# Mutating a nanobody against a bacterial acylphosphatase

The target is a bacterial acylphosphatase: MTATWQIVVHGLVQGVGFRAACVVEARRIGLAGWVRNRRDGTVEAIAHGEAEQLLALCEWMRQGPPGAQVSSCDVDRTWVAELPLKGFEQRASI

The starting binder is a 114-residue nanobody: QVQLQESGGGLVQAGGSLRLSCAASGSIGEIKYAGWYRQAPGKQREFVAISSKKVIVYAGSVKGRFTISRDNAKNTVYLQMNSLEPEDTAVYYCNVHVDGQDYWGQGTQVTVSA

Predicted structure:
């Protein structure tokens, strides 16, 4: 069963290559969606796929790339709708 | 082959609590993921909570109110539901993932009255 999750990581997560690494990892797992920085200092991913794939991305995001210090990784929203794109990409910061 | 049996649903007033149980039986290998989903009348089935060995994830609408847990010795998955609201009214389904296969229970009704 597929779902879309909004995943938000807190900590020292911007300026450490998190978004680029997240794109690589999400594509390796086979998820659709995007990742971006937020003005509040967090990194947000919107990801769509099977629960197993989404859990794998969450497990990776709790660790992040070298240099990241993740204090929390939260799934803030979930829904069943598919995303309008087929790949995983980095999006503009907000 | 795995069979799932949910229990613990029922009628409760808003603000109340229920604990759902999902007992797994049969030829059970390691449960890789276990979770709870719900379906309200006229809506699609939606994610409530899922647990793996390393990660627990809740839907935003239930975070802080619901708790998923497991008793691996009994092959049982639980959902503790506190501070229930009328919008939590739904049939709740248990899901486990074992040996690359998803198994589903038949569902248990939870009804929350105002």
């Amino acid at each position: 069963m597929t779902a879309t999750w909004q995943i938000v990581v807190h900590g020292l997560v911007q300026g450490v290559g998190f978004r680029a690494a997240c794109v690589v990892e999400a594509r390796r797992i086979g998820l659709a969606g995007w990742v971006r920085n937020r003005r509040d200092g967090t990194v947000e991913a919107i990801a769509h796929g099977e629960a197993e794939q989404l859990l794998a991305l969450c497990e990776w995001m709790r660790q992040g790339p070298p240099g990241a210090q993740v204090s929390s990784c939260d799934v803030d929203r979930t829904w069943v709708a598919e995303l309008p794109l087929k790949g995983f990409e980095q999006r503009a910061s907000i | 082959q795995v069979q799932l049996q949910e229990s613990g649903g029922g009628l409760v007033q808003a603000g109340g609590s229920l604990r759902l149980s999902c007992a797994a039986s049969g030829s059970i290998g390691e449960i890789k993921y276990a979770g709870w989903y719900r379906q309200a009348p006229g809506k699609q089935r939606e994610f409530v909570a899922i647990s793996s060995k390393k990660v627990i994830v809740y839907a935003g609408s239930v975070k802080g109110r619901f708790t998923i847990s497991r008793d691996n010795a009994k092959n049982t998955v639980y959902l503790q539901m506190n501070s229930l609201e009328p919008e939590d009214t739904a049939v709740y389904y248990c899901n486990v993932h074992v040996d690359g296969q998803d198994y589903w229970g038949q569902g248990t009704q939870v009804t929350v009255s105002a």

The site combines a helical surface, including target E52, L55 and E59, with strands bearing W5, D74, V75 and T78. The binder's CDR1 and CDR2 loops meet the helix, while its framework reaches the strands and target M1. Numbering is sequential along each chain, not by an antibody scheme.

All structures and binding outcomes here are computed, and none is measured. Each step mutates the best binder so far, the incumbent, and is compared with it.

## Step 1: I50V/S52P

What do a shorter side chain and a proline do in CDR2?

Prediction: The pair is expected to hurt binding badly. Binder I50 rests on target W5 and L55, and binder S52 grazes target L55 and E59, but the variant has no reliable pose. Lost bulk or a constrained backbone could be responsible.

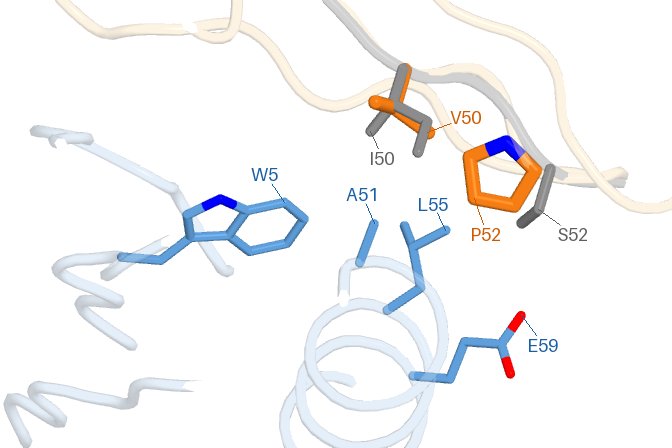
I50V/S52P overlaid on the incumbent's pose, with old side chains in gray, new ones in orange and target W5, A51, L55 and E59 in blue. These views use one predicted model apiece and draw its polar contacts as dashes; the description keeps to bonds found in a majority of the models.

## Step 2: K54H/H97Y

How do new rings in CDR2 and CDR3 fare?

Prediction: Affinity is expected to fall sharply. Binder K54 lies against target E59 and binder H97 brushes target E52; afterwards, the placement is uncertain. Losing positive charge beside a glutamate may matter, though neither mutation is isolated.

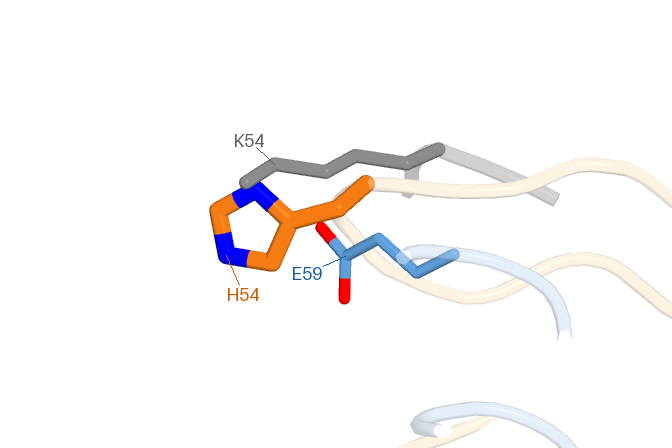
K54H beside target E59.

## Step 3: Y33N

Can asparagine replace the CDR1 tyrosine?

Prediction: Y33N is predicted to impair binding. The ring covers target E52 and L55, and without it no convincing complex emerges. Asparagine probably offers too little surface.

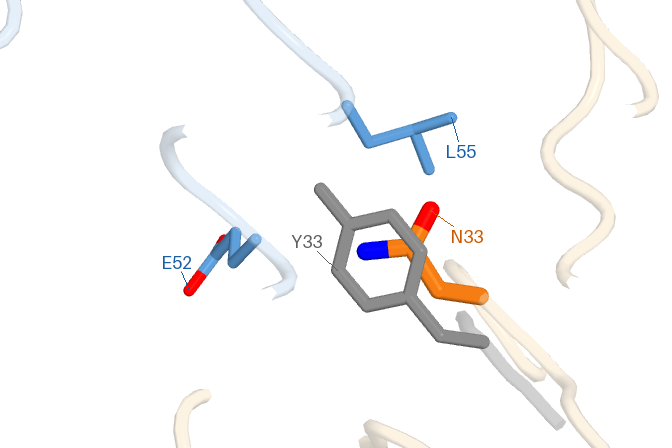
Y33N with target E52 and L55.

## Step 4: S52T/A59L

What happens when two small CDR2 residues grow?

Prediction: Together they are expected to enhance affinity greatly, and this variant becomes the incumbent. Where serine only grazed the helix, binder T52 presses on target L55 and hydrogen-bonds to target E59. Binder position 59 stays peripheral, trading a light touch on target T78 for light touches on V75, D76 and R77.

Binder K32 also meets target E52, and binder R45 and F47 reach target R77, while binder V55 leaves target L55. Threonine's added methyl suits a leucine neighbor, but the credit belongs to the pair.

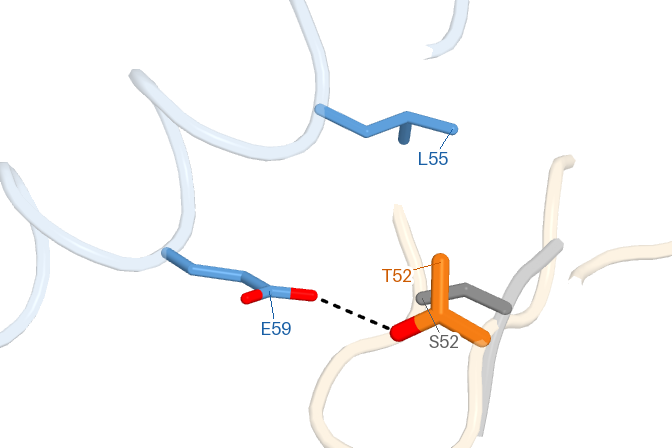
S52T with target L55 and E59.

## Step 5: I50L

Does moving a side-chain branch matter?

Prediction: Leucine is predicted to improve binding and is carried forward. It touches target W5 and L55 just as isoleucine does, so its shape may settle the interface differently. Binder K54 gains a salt bridge to target E59, and binder Q44 and F47 contact target V80 and T78, respectively. The binder's R45 and F47 contacts with target R77 disappear, as does its T52 hydrogen bond.

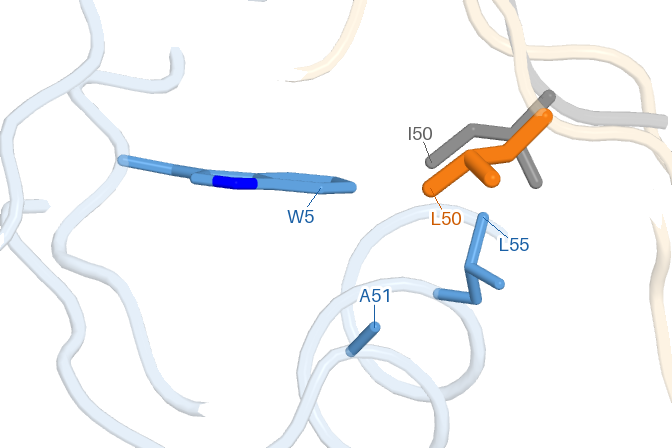
I50L with target W5, A51 and L55.

## Step 6: Y33L/H97F

What if both positions near target E52 become nonpolar?

Prediction: A large reduction in affinity is expected. In the incumbent, binder Y33 spans target A51, E52 and L55, with binder H97 at the fringe. The variant cannot be placed reliably, perhaps because neither replacement offers the glutamate a polar partner.

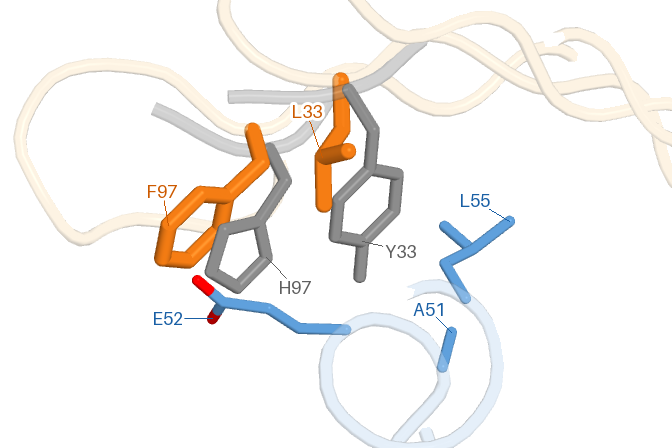
Y33L/H97F overlaid on the incumbent's pose, with target A51, E52 and L55.

## Step 7: Y33F

What does removing only the hydroxyl do?

Prediction: Y33F is predicted to impair binding severely. The ring that lay across target A51, E52 and L55 remains, yet the pose becomes uncertain. The hydroxyl seems important, although the modelled contacts show no hydrogen bond to explain why.

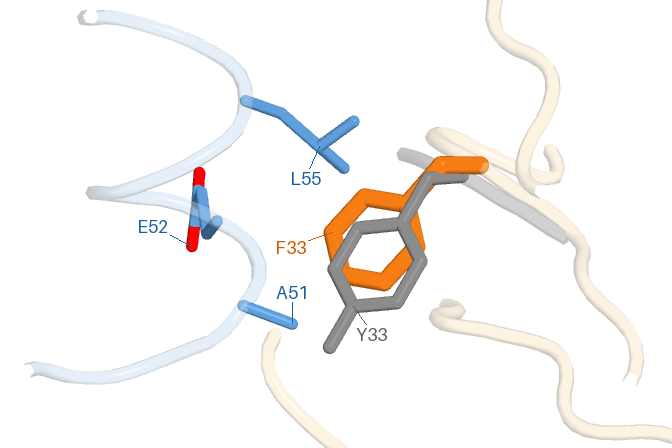
Y33F overlaid on the incumbent's pose, with target A51, E52 and L55.

## Step 8: Y33P

How does proline fare in the same spot?

Prediction: It is expected to hurt binding considerably. No dependable pose replaces tyrosine's contacts with the target helix. Proline lacks both its reach and its hydroxyl, and may distort CDR1.

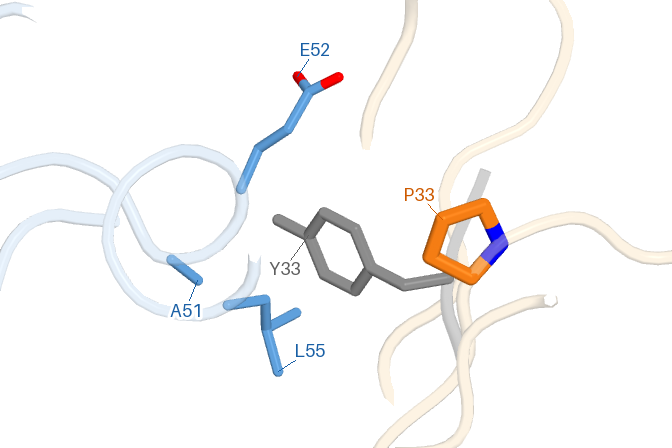
Y33P overlaid on the incumbent's pose, with target A51, E52 and L55.

## Step 9: V55I

What does one more carbon do at this CDR2 position?

Prediction: V55I is expected to help binding, giving a new incumbent. Binder I55 keeps valine's contacts with target E59 and R62 and adds target C58, although binder K32 leaves target E52. The longer hydrophobic side chain plausibly fills the space along the helix better.

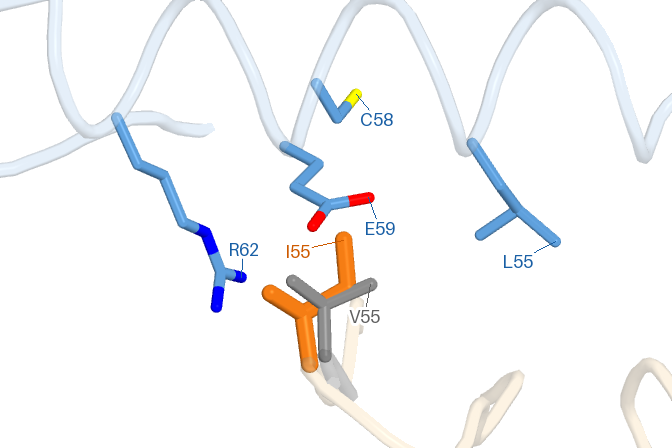
V55I with target L55, C58, E59 and R62.

## Step 10: K54R/I55V

What comes of pairing arginine with a return to valine?

Prediction: The combination is predicted to impair binding strongly. Binder R54 preserves the salt bridge to target E59, and binder K32 regains target E52. Binder V55, however, loses target C58 and E59, retaining only R62. Thinner packing fits step 9, but arginine may share the blame.

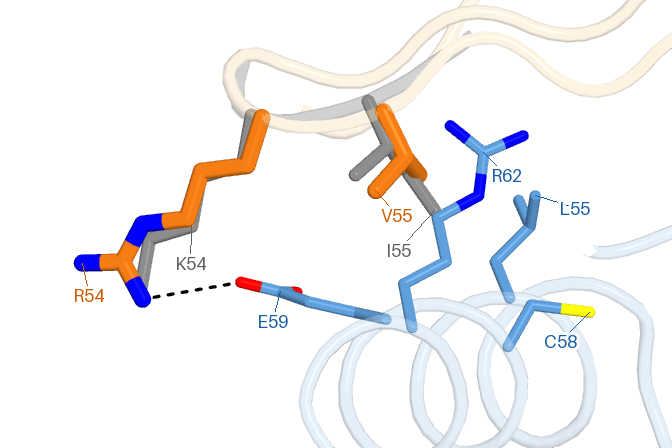
K54R/I55V with target L55, C58, E59 and R62.

## Step 11: Y33R/L59I

How do a charge in CDR1 and a leucine isomer in CDR2 combine?

Prediction: They are expected to reduce affinity substantially. Binder R33 keeps tyrosine's neighbors and adds a salt bridge to target E52, while binder I59 settles onto target D76. Binder I55 reaches target L55, and binder G60 makes a backbone hydrogen bond to target D76.

Meanwhile, binder Q44, R45 and F47 lose target V80, M1 and T78, respectively. That lost framework packing may outweigh the gains.

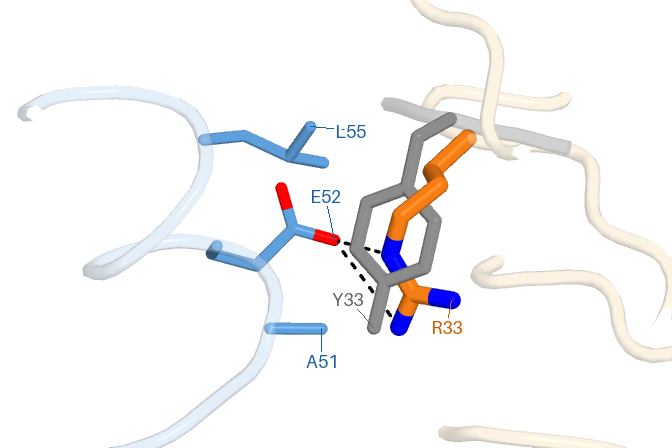
Y33R with target A51, E52 and L55.

## Step 12: I56E

What does a negative charge do here in CDR2?

Prediction: I56E is expected to hurt binding. Both residues make the same backbone hydrogen bond to target R62, so the contacts leave this outcome unexplained.

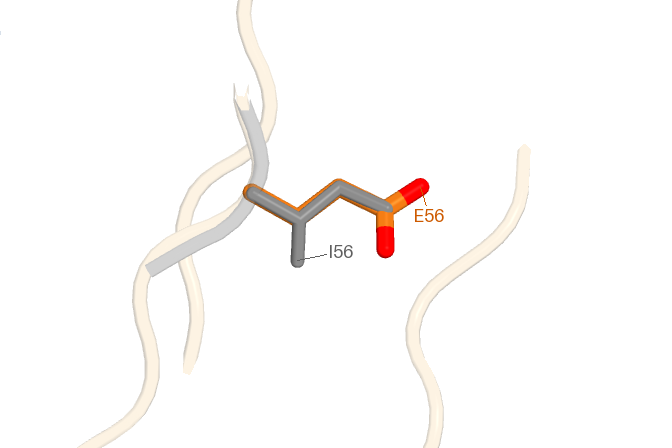
I56E, with no target residue near enough to be shown.

## Step 13: V57N/H97Y

How do asparagine in CDR2 and tyrosine in CDR3 fare?

Prediction: A steep drop in affinity is expected. Binder V57 nestles against target W5, L55 and V75, whereas binder H97 only skims target E52. The variant has no trustworthy pose. An amide seems ill suited to that hydrophobic patch, but H97Y could contribute too.

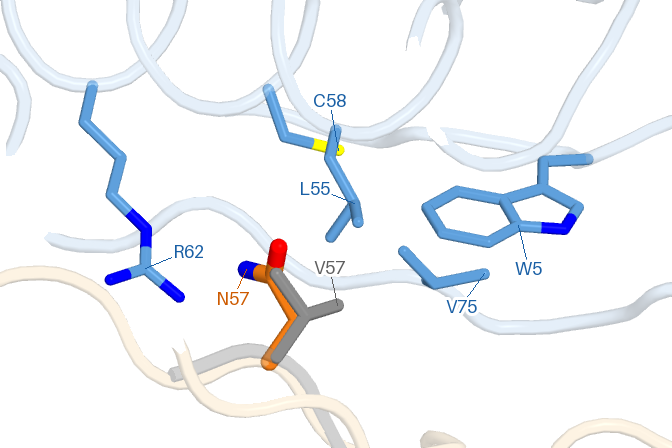
V57N overlaid on the incumbent's pose, with target W5, L55, C58, R62 and V75.

## Step 14: T52A

What happens when the CDR2 threonine is trimmed?

Prediction: T52A is predicted to impair binding greatly. Threonine leans on target L55, while the alanine variant finds no clear placement. The missing methyl, hydroxyl or both may account for this.

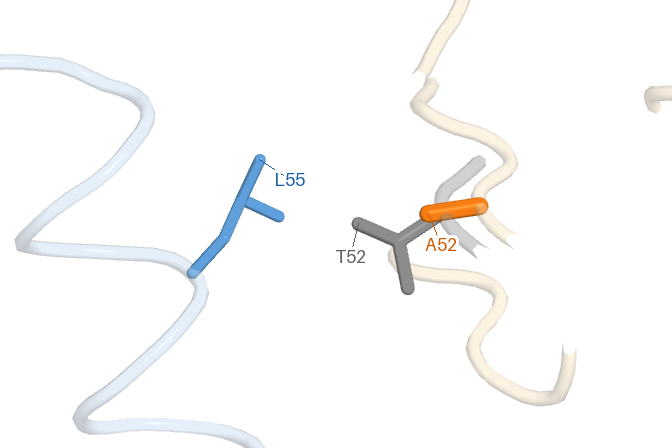
T52A overlaid on the incumbent's pose, with target L55.

## Step 15: K54H/D102M

What follows from replacing two charged residues?

Prediction: These mutations are expected to hurt binding badly. Binder K54 forms a salt bridge with target E59, and binder D102, in CDR3, hydrogen-bonds to the backbone of target M1. The replacements are poorly equipped for those roles, and the pose becomes doubtful. As in step 2, K54H is not tested alone.

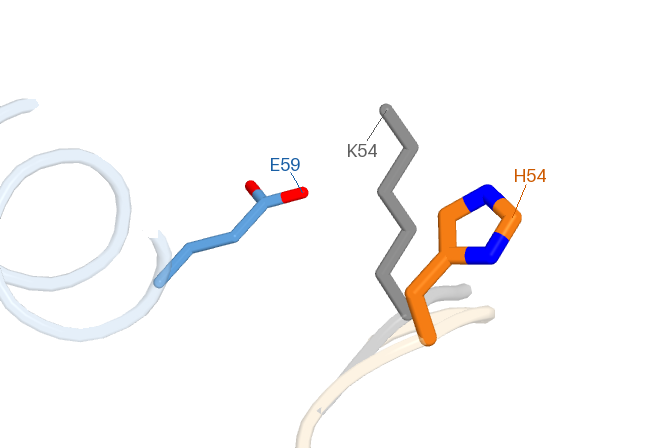
K54H overlaid on the incumbent's pose, with target E59.

## Step 16: V57A

Is a smaller nonpolar residue enough at binder position 57?

Prediction: Alanine is expected to reduce affinity sharply, leaving no reliable pose. Removing valine's methyl groups probably opens a gap against target W5, L55 and V75.

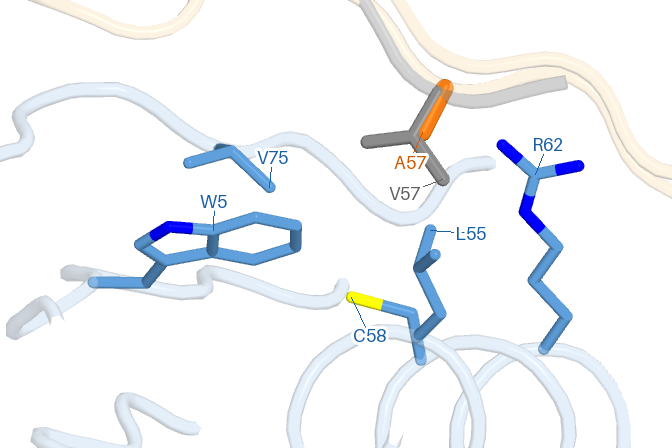
V57A overlaid on the incumbent's pose, with target W5, L55, C58, R62 and V75.

## Step 17: L50K

Can lysine take leucine's place in CDR2?

Prediction: L50K is predicted to impair binding severely. Leucine sits against target W5 and L55, and with lysine the placement is unresolved. Burying a charge among these nonpolar residues is likely costly.

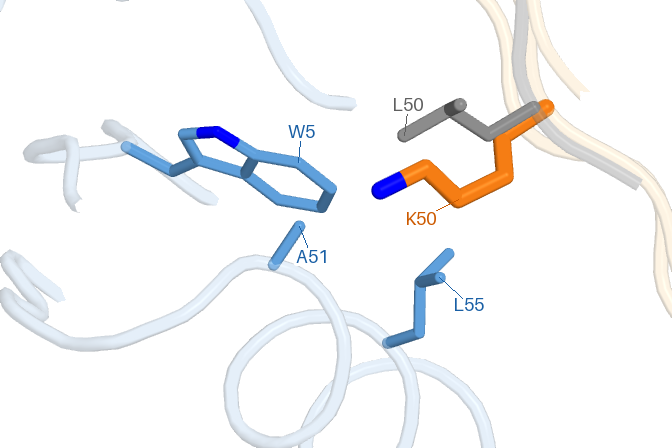
L50K overlaid on the incumbent's pose, with target W5, A51 and L55.

## The resulting design

The best design carries I50L/S52T/V55I/A59L: QVQLQESGGGLVQAGGSLRLSCAASGSIGEIKYAGWYRQAPGKQREFVALSTKKIIVYLGSVKGRFTISRDNAKNTVYLQMNSLEPEDTAVYYCNVHVDGQDYWGQGTQVTVSA

It is predicted to bind far better than the starting nanobody, with a confidently modelled interface.

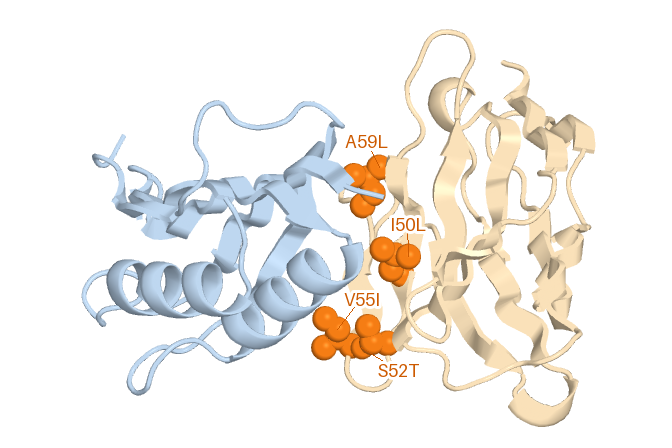
The final complex, with the target in pale blue, the binder in pale orange and side chains that differ from the start as orange spheres.

## What this target wants

The predictions favor close nonpolar packing on target W5, L55 and V75, supplied by binder L50 and V57. Along the helix, they favor binder T52 against target L55, binder I55 against target C58, E59 and R62, and binder Y33 across target A51, E52 and L55.

Around this core, the best model pairs binder K54 with target E59, K63 with target D74, and D102 with the target M1 backbone. Binder F47 covers the strands, and binder Y37, R45 and W104 surround target M1. These contacts, like binder L59, lack individual tests.

The predictions argue against shrinking binder positions 52, 55 or 57, putting charge at 50 or 56, or replacing Y33, even with phenylalanine. They reward small refinements of shape in CDR2, while a new salt bridge is no guarantee of a better design.